Editing a nanobody against a Solimonas protein

The starting design was a nanobody that lay across the strands of its target, a Regulator of ribonuclease activity B domain-containing protein from Solimonas, and reached a neighbouring helix.

Starting nanobody: QVQLQESGGGLVQPGGSLTLSCAASGYSVSSYNFGWFRQAPGKENEGVAAIRGGVGLRTYADSVKGRFTISRDNAKDTVYLRMNSLKPEDTAIYYCASRGSRTVFKNRYDYWGQGTQVTVSS

Target: MSEEATLEGEHREREQNRLAVEALEDNGDDLATPREIDHFIYFDDLDGLTRFEQQVQGLGFRLRHHVETEQGRPGLQVYRIDIPSLERIDEVTLPLYRAALACGGQYDGWESQVVE

Computed backbone of the complex, before any changes:
């Protein structure tokens, strides 16, 4: 993965985070209450998944589910308590995005309940 | 507007198999995330299986892992639940549900079908 492609990917992730935060706010979220935020990642193989899982556990993420893509690729749903404000969300998701790339995987976004 | 119609329910013996279908109209199946839910008499509605995002990340309730498979056919705008090794405990009304491609909202489903009955009985 070239440095230019990685920077473009991180820019795209930041833009997706802004859209997601706007959607939460438009639905009444205060963007200030800590809550569980779930993240989805899929990998080329189980070795990458295992390395990723150990790495993000050190950052405080916990496993919710092992998952898989329609084509049978292994994946993870992990979670941590975070605040999804514009000021904080990139600091949450970009480390996961980078860890996914380093482990032969792809970060596939995040989900939160609306907290009013 | 999305409309969902389940079909394929029925009576089946323990150990049998059944495939449920969920026909989606009004939008492309690839533009929505889908889930199957079930409700047995006297019990709360529970999630059974879900398929999320363009790569189709699949999740399953622990009680059905290895026995049930969610899938979709984008050409037919249809989502399926293949159920193998059925048990009496699987008896319930099964509902298909969908939510838009915005994936940020956890467990929020905007559109629901009418349900189809599955009965597993000897």
């Amino acid at each position: 993965m070239s440095e230019e492609a990685t920077l473009e990917g991180e820019h795209r992730e930041r833009e997706q985070n802004r859209l997601a935060v706007e959607a939460l706010e438009d639905n009444g979220d205060d963007l200030a209450t800590p809550r569980e935020i779930d993240h989805f990642i899929y990998f080329d193989d189980l070795d990458g998944l295992t390395r990723f899982e150990q790495q993000v556990q050190g950052l405080g993420f916990r496993l919710r589910h092992h998952v898989e893509t329609e084509q049978g690729r292994p994946g993870l749903q992990v979670y941590r308590i975070d605040i999804p404000s514009l000021e904080r969300i990139d600091e949450v998701t970009l480390p996961l995005y980078r860890a996914a790339l380093a482990c032969g995987g792809q970060y596939d976004g995040w989900e939160s309940q609306v907290v009013e | 507007q999305v409309q969902l119609q389940e079909s394929g329910g029925g009576l089946v013996q323990p150990g049998g198999s059944l495939t449920l279908s969920c026909a989606a109209s009004g939008y492309s199946v690839s533009s929505y995330n889908f889930g199957w839910f079930r409700q047995a008499p006297g019990k709360e509605n529970e999630g059974v299986a879900a398929i999320r995002g363009g790569v189709g990340l699949r999740t399953y309730a622990d009680s059905v892992k290895g026995r049930f498979t969610i899938s979709r056919d984008n050409a037919k705008d249809t989502v399926y639940l293949r159920m193998n090794s059925l048990k009496p405990e699987d008896t319930a009304i099964y509902y298909c549900a969908s939510r838009g491609s915005r994936t940020v909202f956890k467990n929020r489903y905007d559109y629901w079908g009418q349900g189809t009955q599955v009965t597993v009985s000897s």

The binder's CDR2 paired backbone to backbone with target Glu68 and Glu70, while its Arg52 formed salt bridges with target Asp108 and Glu111. CDR3 hydrogen-bonded to the backbone of target Ser112 and set its own Val104 and Phe105 against the helix. All structures here were computer models, and all effects on binding were predicted from them, not measured. Each trial edited the best design so far, called the parent.

1. G56K in CDR2 and K106S in CDR3 gave a large predicted loss. In the parent, Gly56 bonded to the backbone of target Glu70, and Lys106 paired its positive charge with target Asp38. The variant could not be placed reliably, so crowding at the glycine site and a lost salt bridge were only possible explanations.

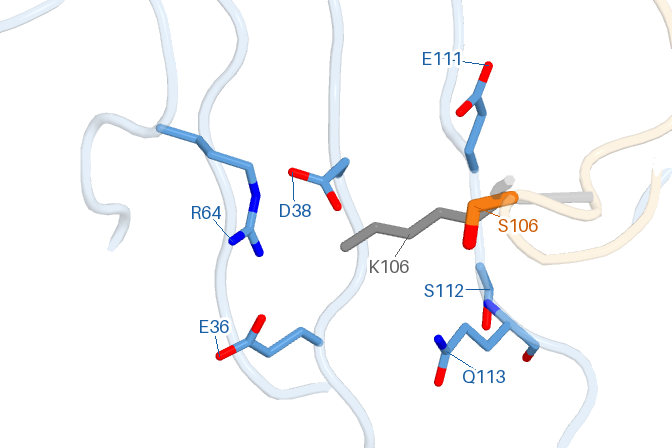
K106S is shown near target Asp38, Glu111 and Ser112, with the old side chain gray, the new one orange and target residues blue. The close-ups each come from a single predicted structure, whose polar contacts are dashed; the discussion ignores those that don't recur across predictions.

2. With V55L in CDR2 and K106I, predicted binding was sharply reduced. Binder Val55 had nestled against target Tyr42 and Thr69. Leucine kept that greasy character but added length, while isoleucine offered no charge for target Asp38. No trustworthy arrangement emerged to show which mattered.

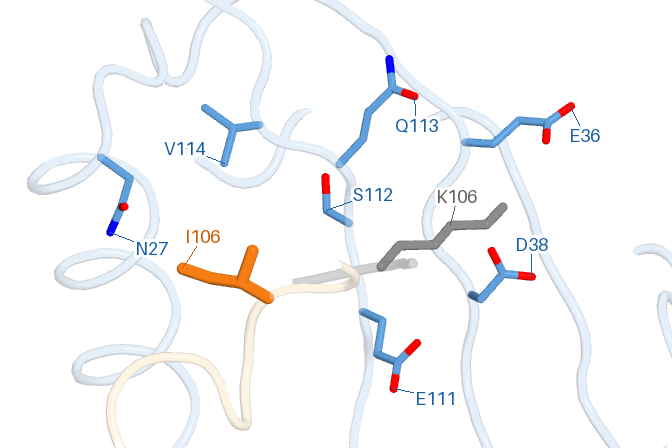
K106I is overlaid on the parent's pose beside target Asp38, Glu111 and Ser112.

3. The CDR2 edits R52W and T59N, with T103L in CDR3, were predicted to be very damaging. Binder Arg52 had lain against target Phe40 while engaging two acids, and the two threonines had made more modest contacts. Tryptophan could not supply those salt bridges, a plausible cause, although the variant's position was uncertain.

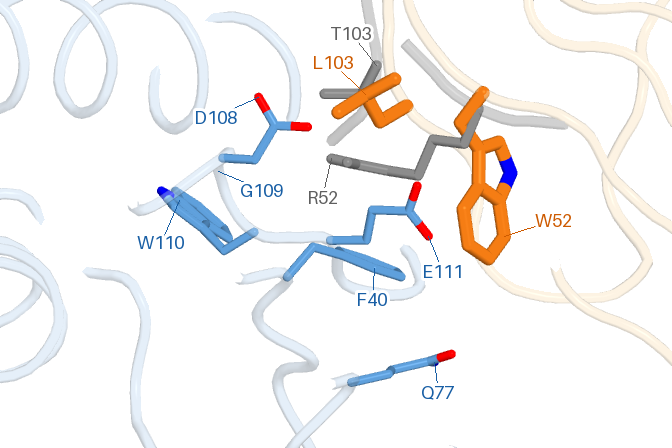
R52W and T103L are overlaid on the parent's pose near target Phe40, Asp108, Trp110 and Glu111.

4. I51L, V55I and G56Y, all in CDR2, brought a steep predicted loss. Each original residue had touched target Glu70, the valine and glycine through backbone hydrogen bonds. Extra bulk may have prevented that close approach, but the new model was too uncertain to tell.

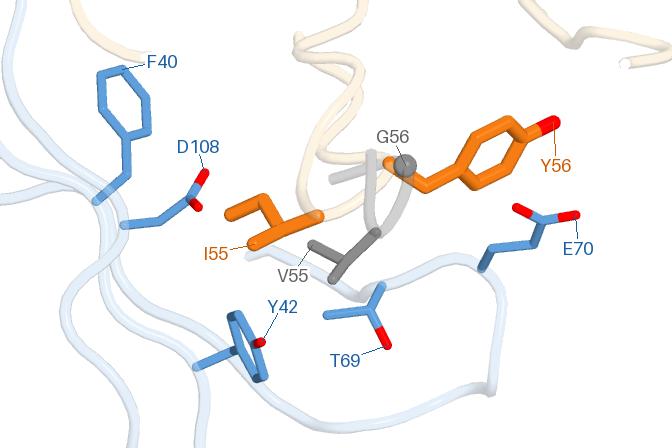
V55I and G56Y appear with target Tyr42, Thr69 and Glu70.

5. After V55D and L57I in CDR2, the modelled interface deteriorated badly. Binder Val55 and Leu57 had covered target Tyr42 and Phe40, respectively. Burying an aspartate beside an aromatic ring was probably costly, though no dependable structure was available to support that inference.

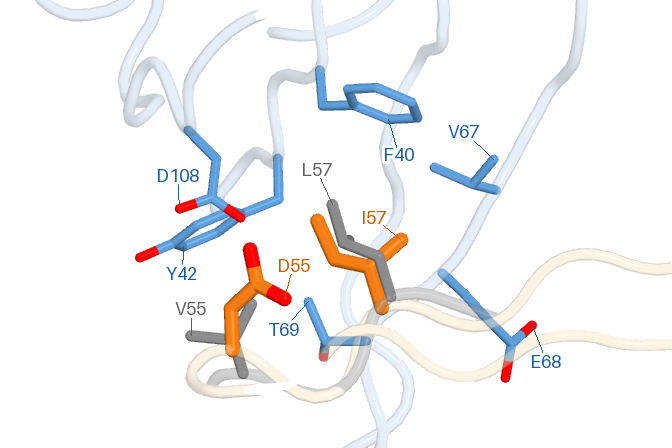
V55D and L57I are overlaid on the parent's pose near target Phe40, Tyr42 and Thr69.

6. G54N in CDR2, with G100D and F105A in CDR3, gave a predicted gain and became the parent. Binder position 54 still only grazed target Glu70, and position 100 had no lasting contact. Binder Phe105 had touched target Ala23, Leu24, Asn27 and Val114, whereas alanine reached only Asn27. Meanwhile, binder Arg108 traded its hydrogen bond to target Asn27 for contact with Val114 and a salt bridge to Glu116. Removing the ring may have let CDR3 settle differently, but no edit was tested alone.

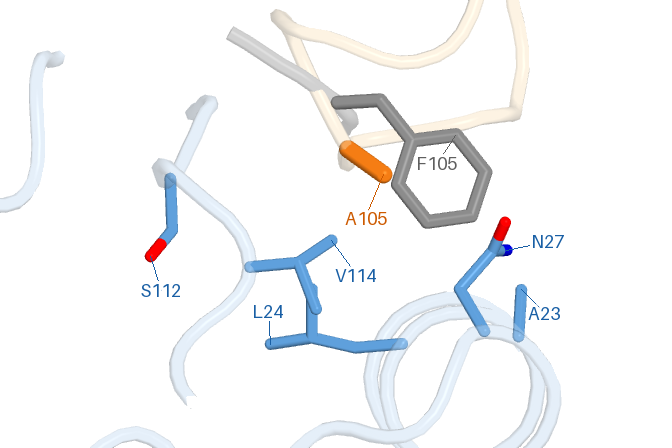
F105A is shown against target Ala23, Leu24, Asn27 and Val114.

7. Predicted binding was reduced by N54K and R58Y in CDR2 with R99H in CDR3. Binder Tyr58 kept the backbone bond to target Glu68 and leaned on Glu70, but gave up arginine's salt bridge to Glu68. Binder His99 lost the bridge to target Glu111, and the new lysine found no partner. Leaving those acids less well paired probably contributed.

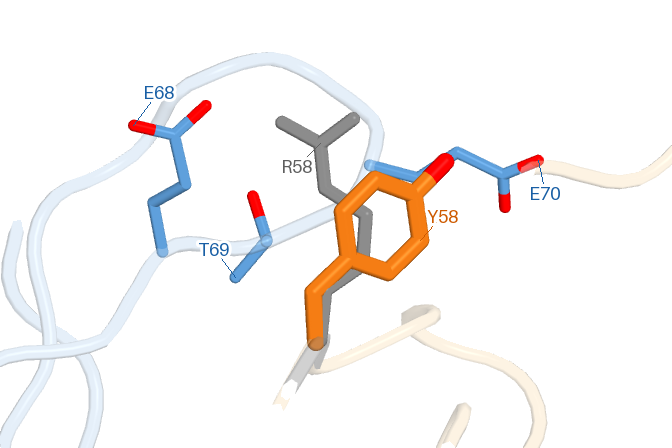
R58Y appears beside target Glu68, Thr69 and Glu70.

8. G56Q with K106N was predicted to be highly damaging. As in trial 1, the edits replaced the glycine beside target Glu70 and the lysine paired with target Asp38, and the binder found no convincing placement. Neutral polar side chains apparently could not stand in at one or both sites.

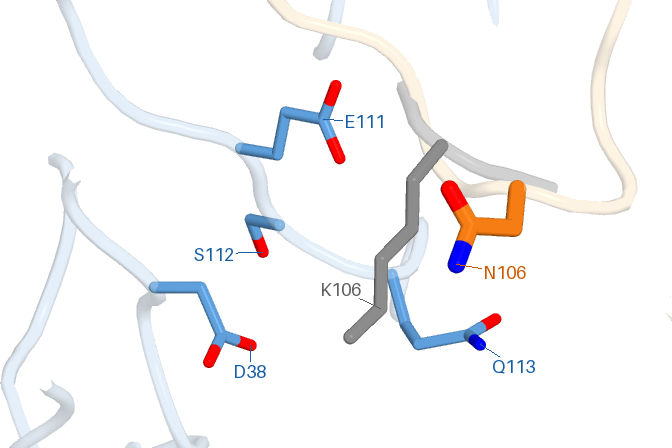
K106N is shown with target Asp38, Glu111, Ser112 and Gln113.

9. With F34M in CDR1 and the reversion N54G, the modelled interface improved, and both edits were carried forward. Neither new residue touched the target consistently, but binder Leu57 gained contacts with target Tyr42 and Glu68. A subtle adjustment of the loops was possible, though the edited sites offered no direct explanation.

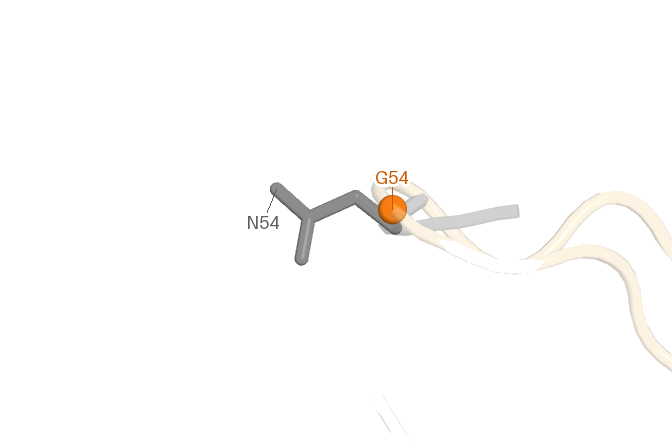
N54G is shown with no target residue near enough to draw.

10. R102E and R108D, two charge reversals in CDR3, greatly reduced predicted binding. Binder Arg102 had merely brushed target Ala20, but binder Arg108 had bonded to the backbone of target Asn27 and rested on Val114. Neither replacement held a contact, the nanobody shifted, and its Ala105 left target Asn27. Repulsion from this acidic target was a likely factor.

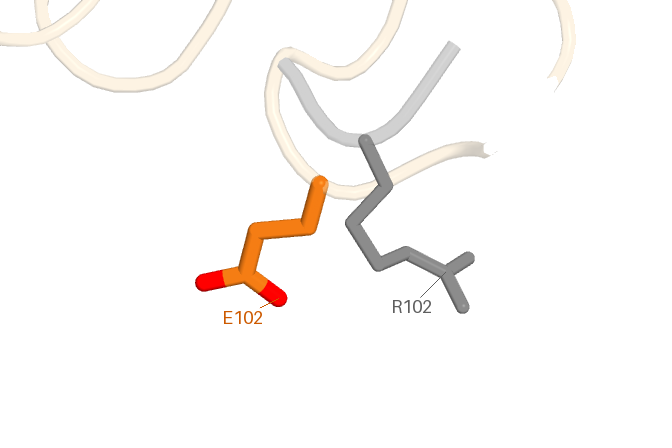
R102E is shown with the parent overlaid on the new pose and no target residue within drawing range.

11. R52Q, T59I and A105F produced a large predicted loss. Binder Gln52 stayed against target Phe40 but lost the salt bridges to Asp108 and Glu111 and the bond to the Asp108 backbone. Binder Ile59 met target Phe40 and His65, and the restored phenylalanine regained its helix contacts. More hydrophobic contact seemingly could not replace charge pairing, although undoing F105A may also have hurt.

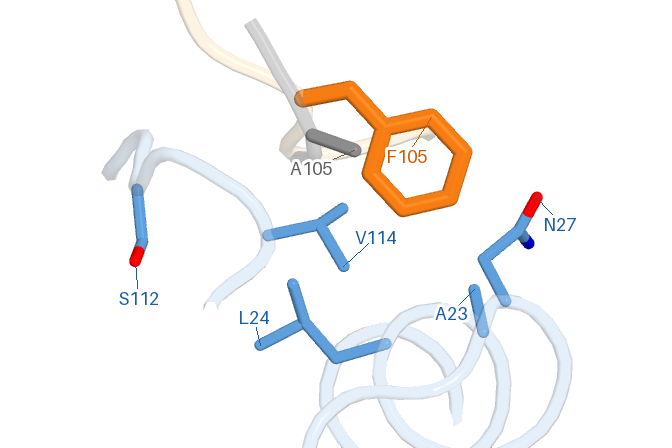
A105F appears against target Ala23, Leu24, Asn27 and Val114.

12. Under R52P and R58K, the modelled interface deteriorated severely. The parent's Arg52 had engaged target Asp108 and Glu111, and its Arg58 target Glu68. Lysine preserved a charge, whereas proline removed one and constrained the backbone. That made proline the likelier culprit, though the new contacts could not be established.

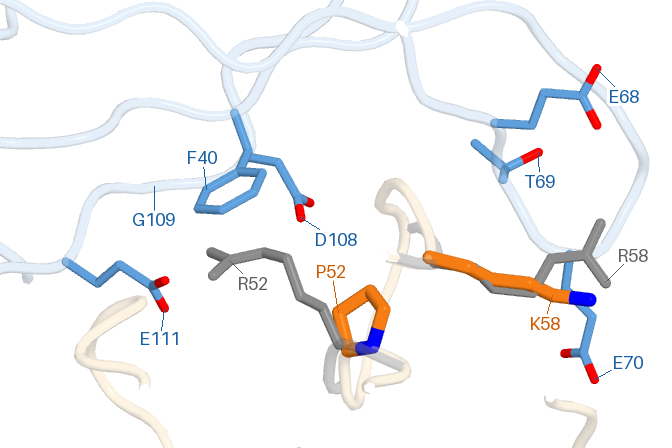
R52P and R58K are overlaid on the parent's pose near target Phe40, Glu68, Asp108 and Glu111.

13. G56S with R108K led to a heavy predicted loss. Binder Ser56 kept the backbone bond to target Glu70, yet binder Ile51, Val55 and framework Arg72 each lost a contact with that glutamate. Binder Lys108 still touched target Val114 but no longer bonded to Asn27. Even these conservative edits appeared to loosen both ends of the interface.

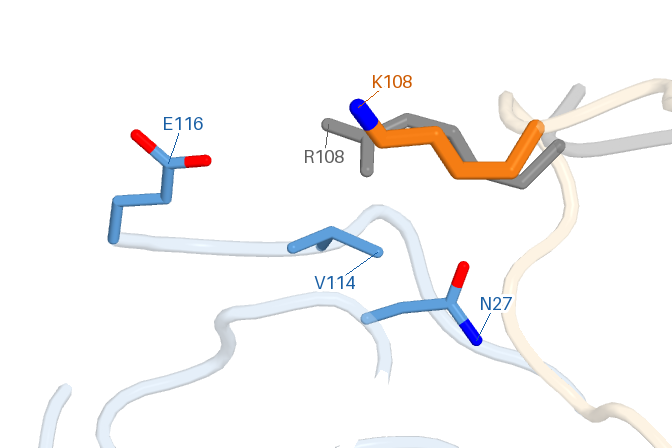
R108K is shown near target Asn27, Val114 and Glu116.

14. V55R, L57M and R102V were predicted to be damaging. Binder Arg55 added a hydrogen bond to target Tyr42, binder Met57 spread onto target Ile41 and Val67, and binder Val102 stayed peripheral. However, the new arginine sat near target Arg73, and binder Ile51 lost touch with target Glu70. Like-charge repulsion and a disturbed fit may have outweighed the additions.

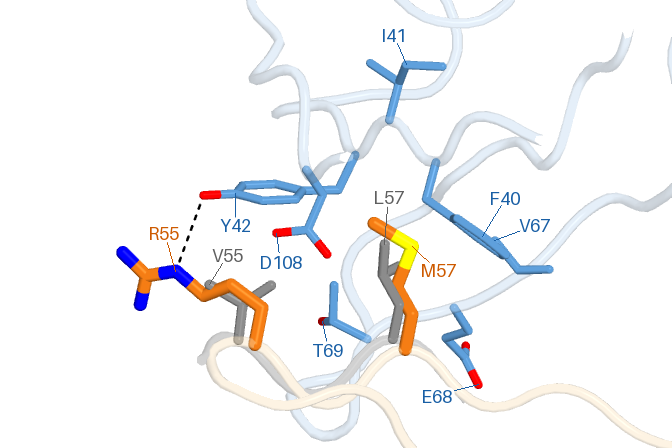
L57M and V55R appear with target Phe40, Ile41, Tyr42 and Thr69.

15. The CDR3 edits R102M, T103M and V104Y reduced predicted binding. Both methionines only skimmed the target. Binder Val104 had fitted among target Ala20, Leu24, Trp110 and Glu111 while bonding to the Ser112 backbone, but tyrosine kept only Ala20 and Trp110. The ring was probably too large to let the loop lie close.

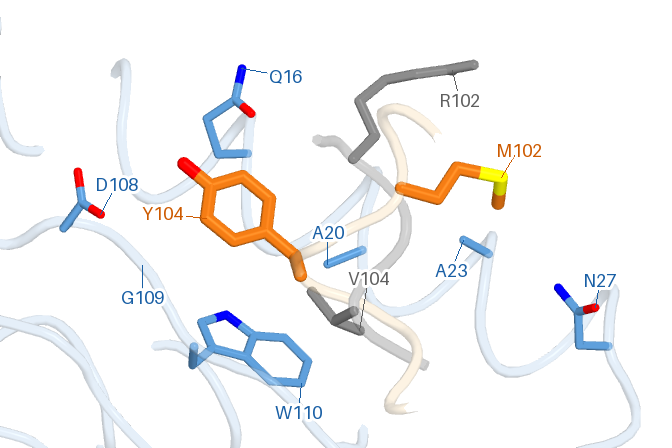
V104Y and R102M are shown near target Ala20, Ala23 and Trp110.

16. For R52N with R102Y, the predicted loss was large. Binder Asn52 hydrogen-bonded to target Asp108 but lacked arginine's salt bridges and its contact with target Phe40, while binder Tyr102 only glanced off the helix. This again suggested that binder position 52 needed both reach and positive charge.

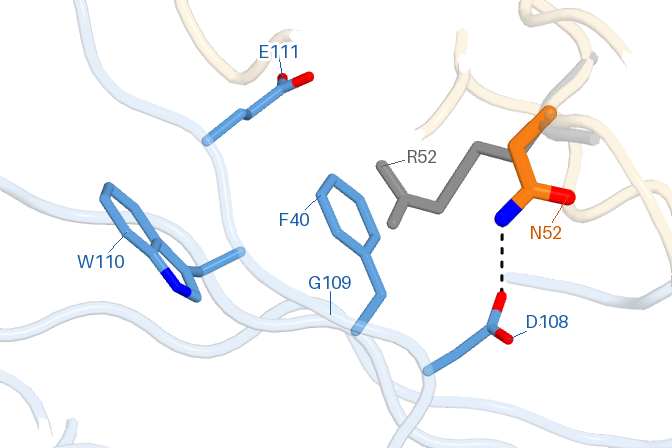
R52N appears beside target Phe40, Asp108 and Glu111.

17. L57V, R102L and V104A left predicted binding essentially unchanged, and the parent was retained. Binder Ala104 kept the backbone bond to target Ser112 and most of valine's packing, while binder Leu102 remained marginal. Binder Val57 exchanged leucine's broad footprint for target Val67 alone. The contacts did not explain why that was tolerated.

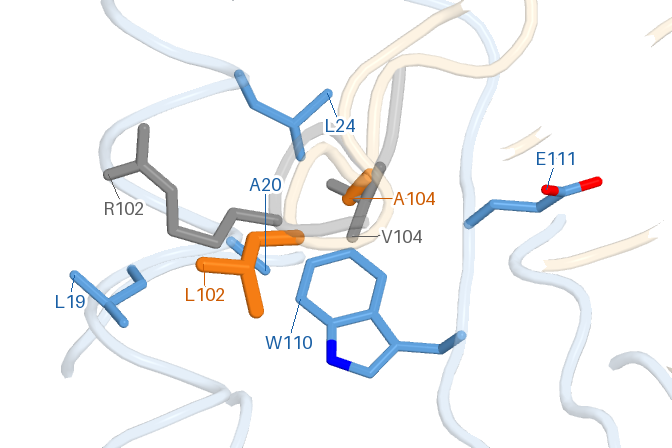
V104A and R102L are shown with target Ala20, Leu24 and Trp110.

The best design overall came from trial 9. It differed from the start by F34M, G100D and F105A, with a confidently modelled interface and greatly improved predicted binding.

Final nanobody: QVQLQESGGGLVQPGGSLTLSCAASGYSVSSYNMGWFRQAPGKENEGVAAIRGGVGLRTYADSVKGRFTISRDNAKDTVYLRMNSLKPEDTAIYYCASRDSRTVAKNRYDYWGQGTQVTVSS

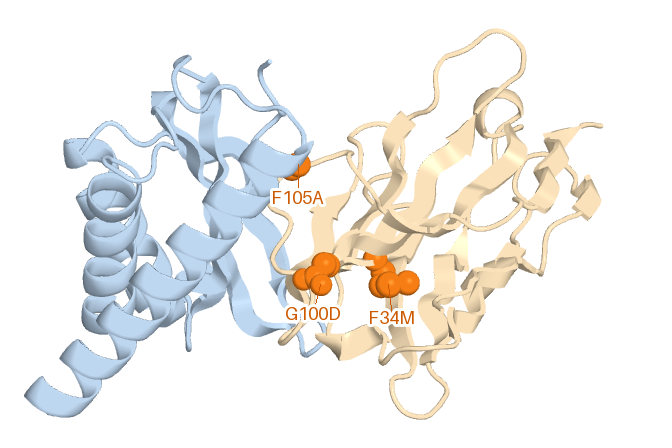
The final complex is shown with the target pale blue, the binder pale orange and side chains that differ from the start as orange spheres.

So what did this target want? Because edits came in groups, the lessons for single positions remained inferences. The predictions favored positive side chains facing the target's acids: binder Arg52 at target Asp108 and Glu111, and likewise Arg58 at Glu68, Arg72 at Glu70, Arg99 at Glu111 and Lys106 at Asp38. They also favored keeping binder Arg108 beside target Asn27 and Val114.

Where the backbones met, the models preferred compact binder residues: valine at 55, glycine at 56 and a small hydrophobic side chain at 104. Leucine at binder position 57 covered the target's aromatic patch, although valine was tolerated in one combination, and alanine sufficed at 105. The predictions argued against combinations that stripped away paired positive charges, put acids at binder positions 55, 102 or 108, or added bulk at 55, 56 or 104.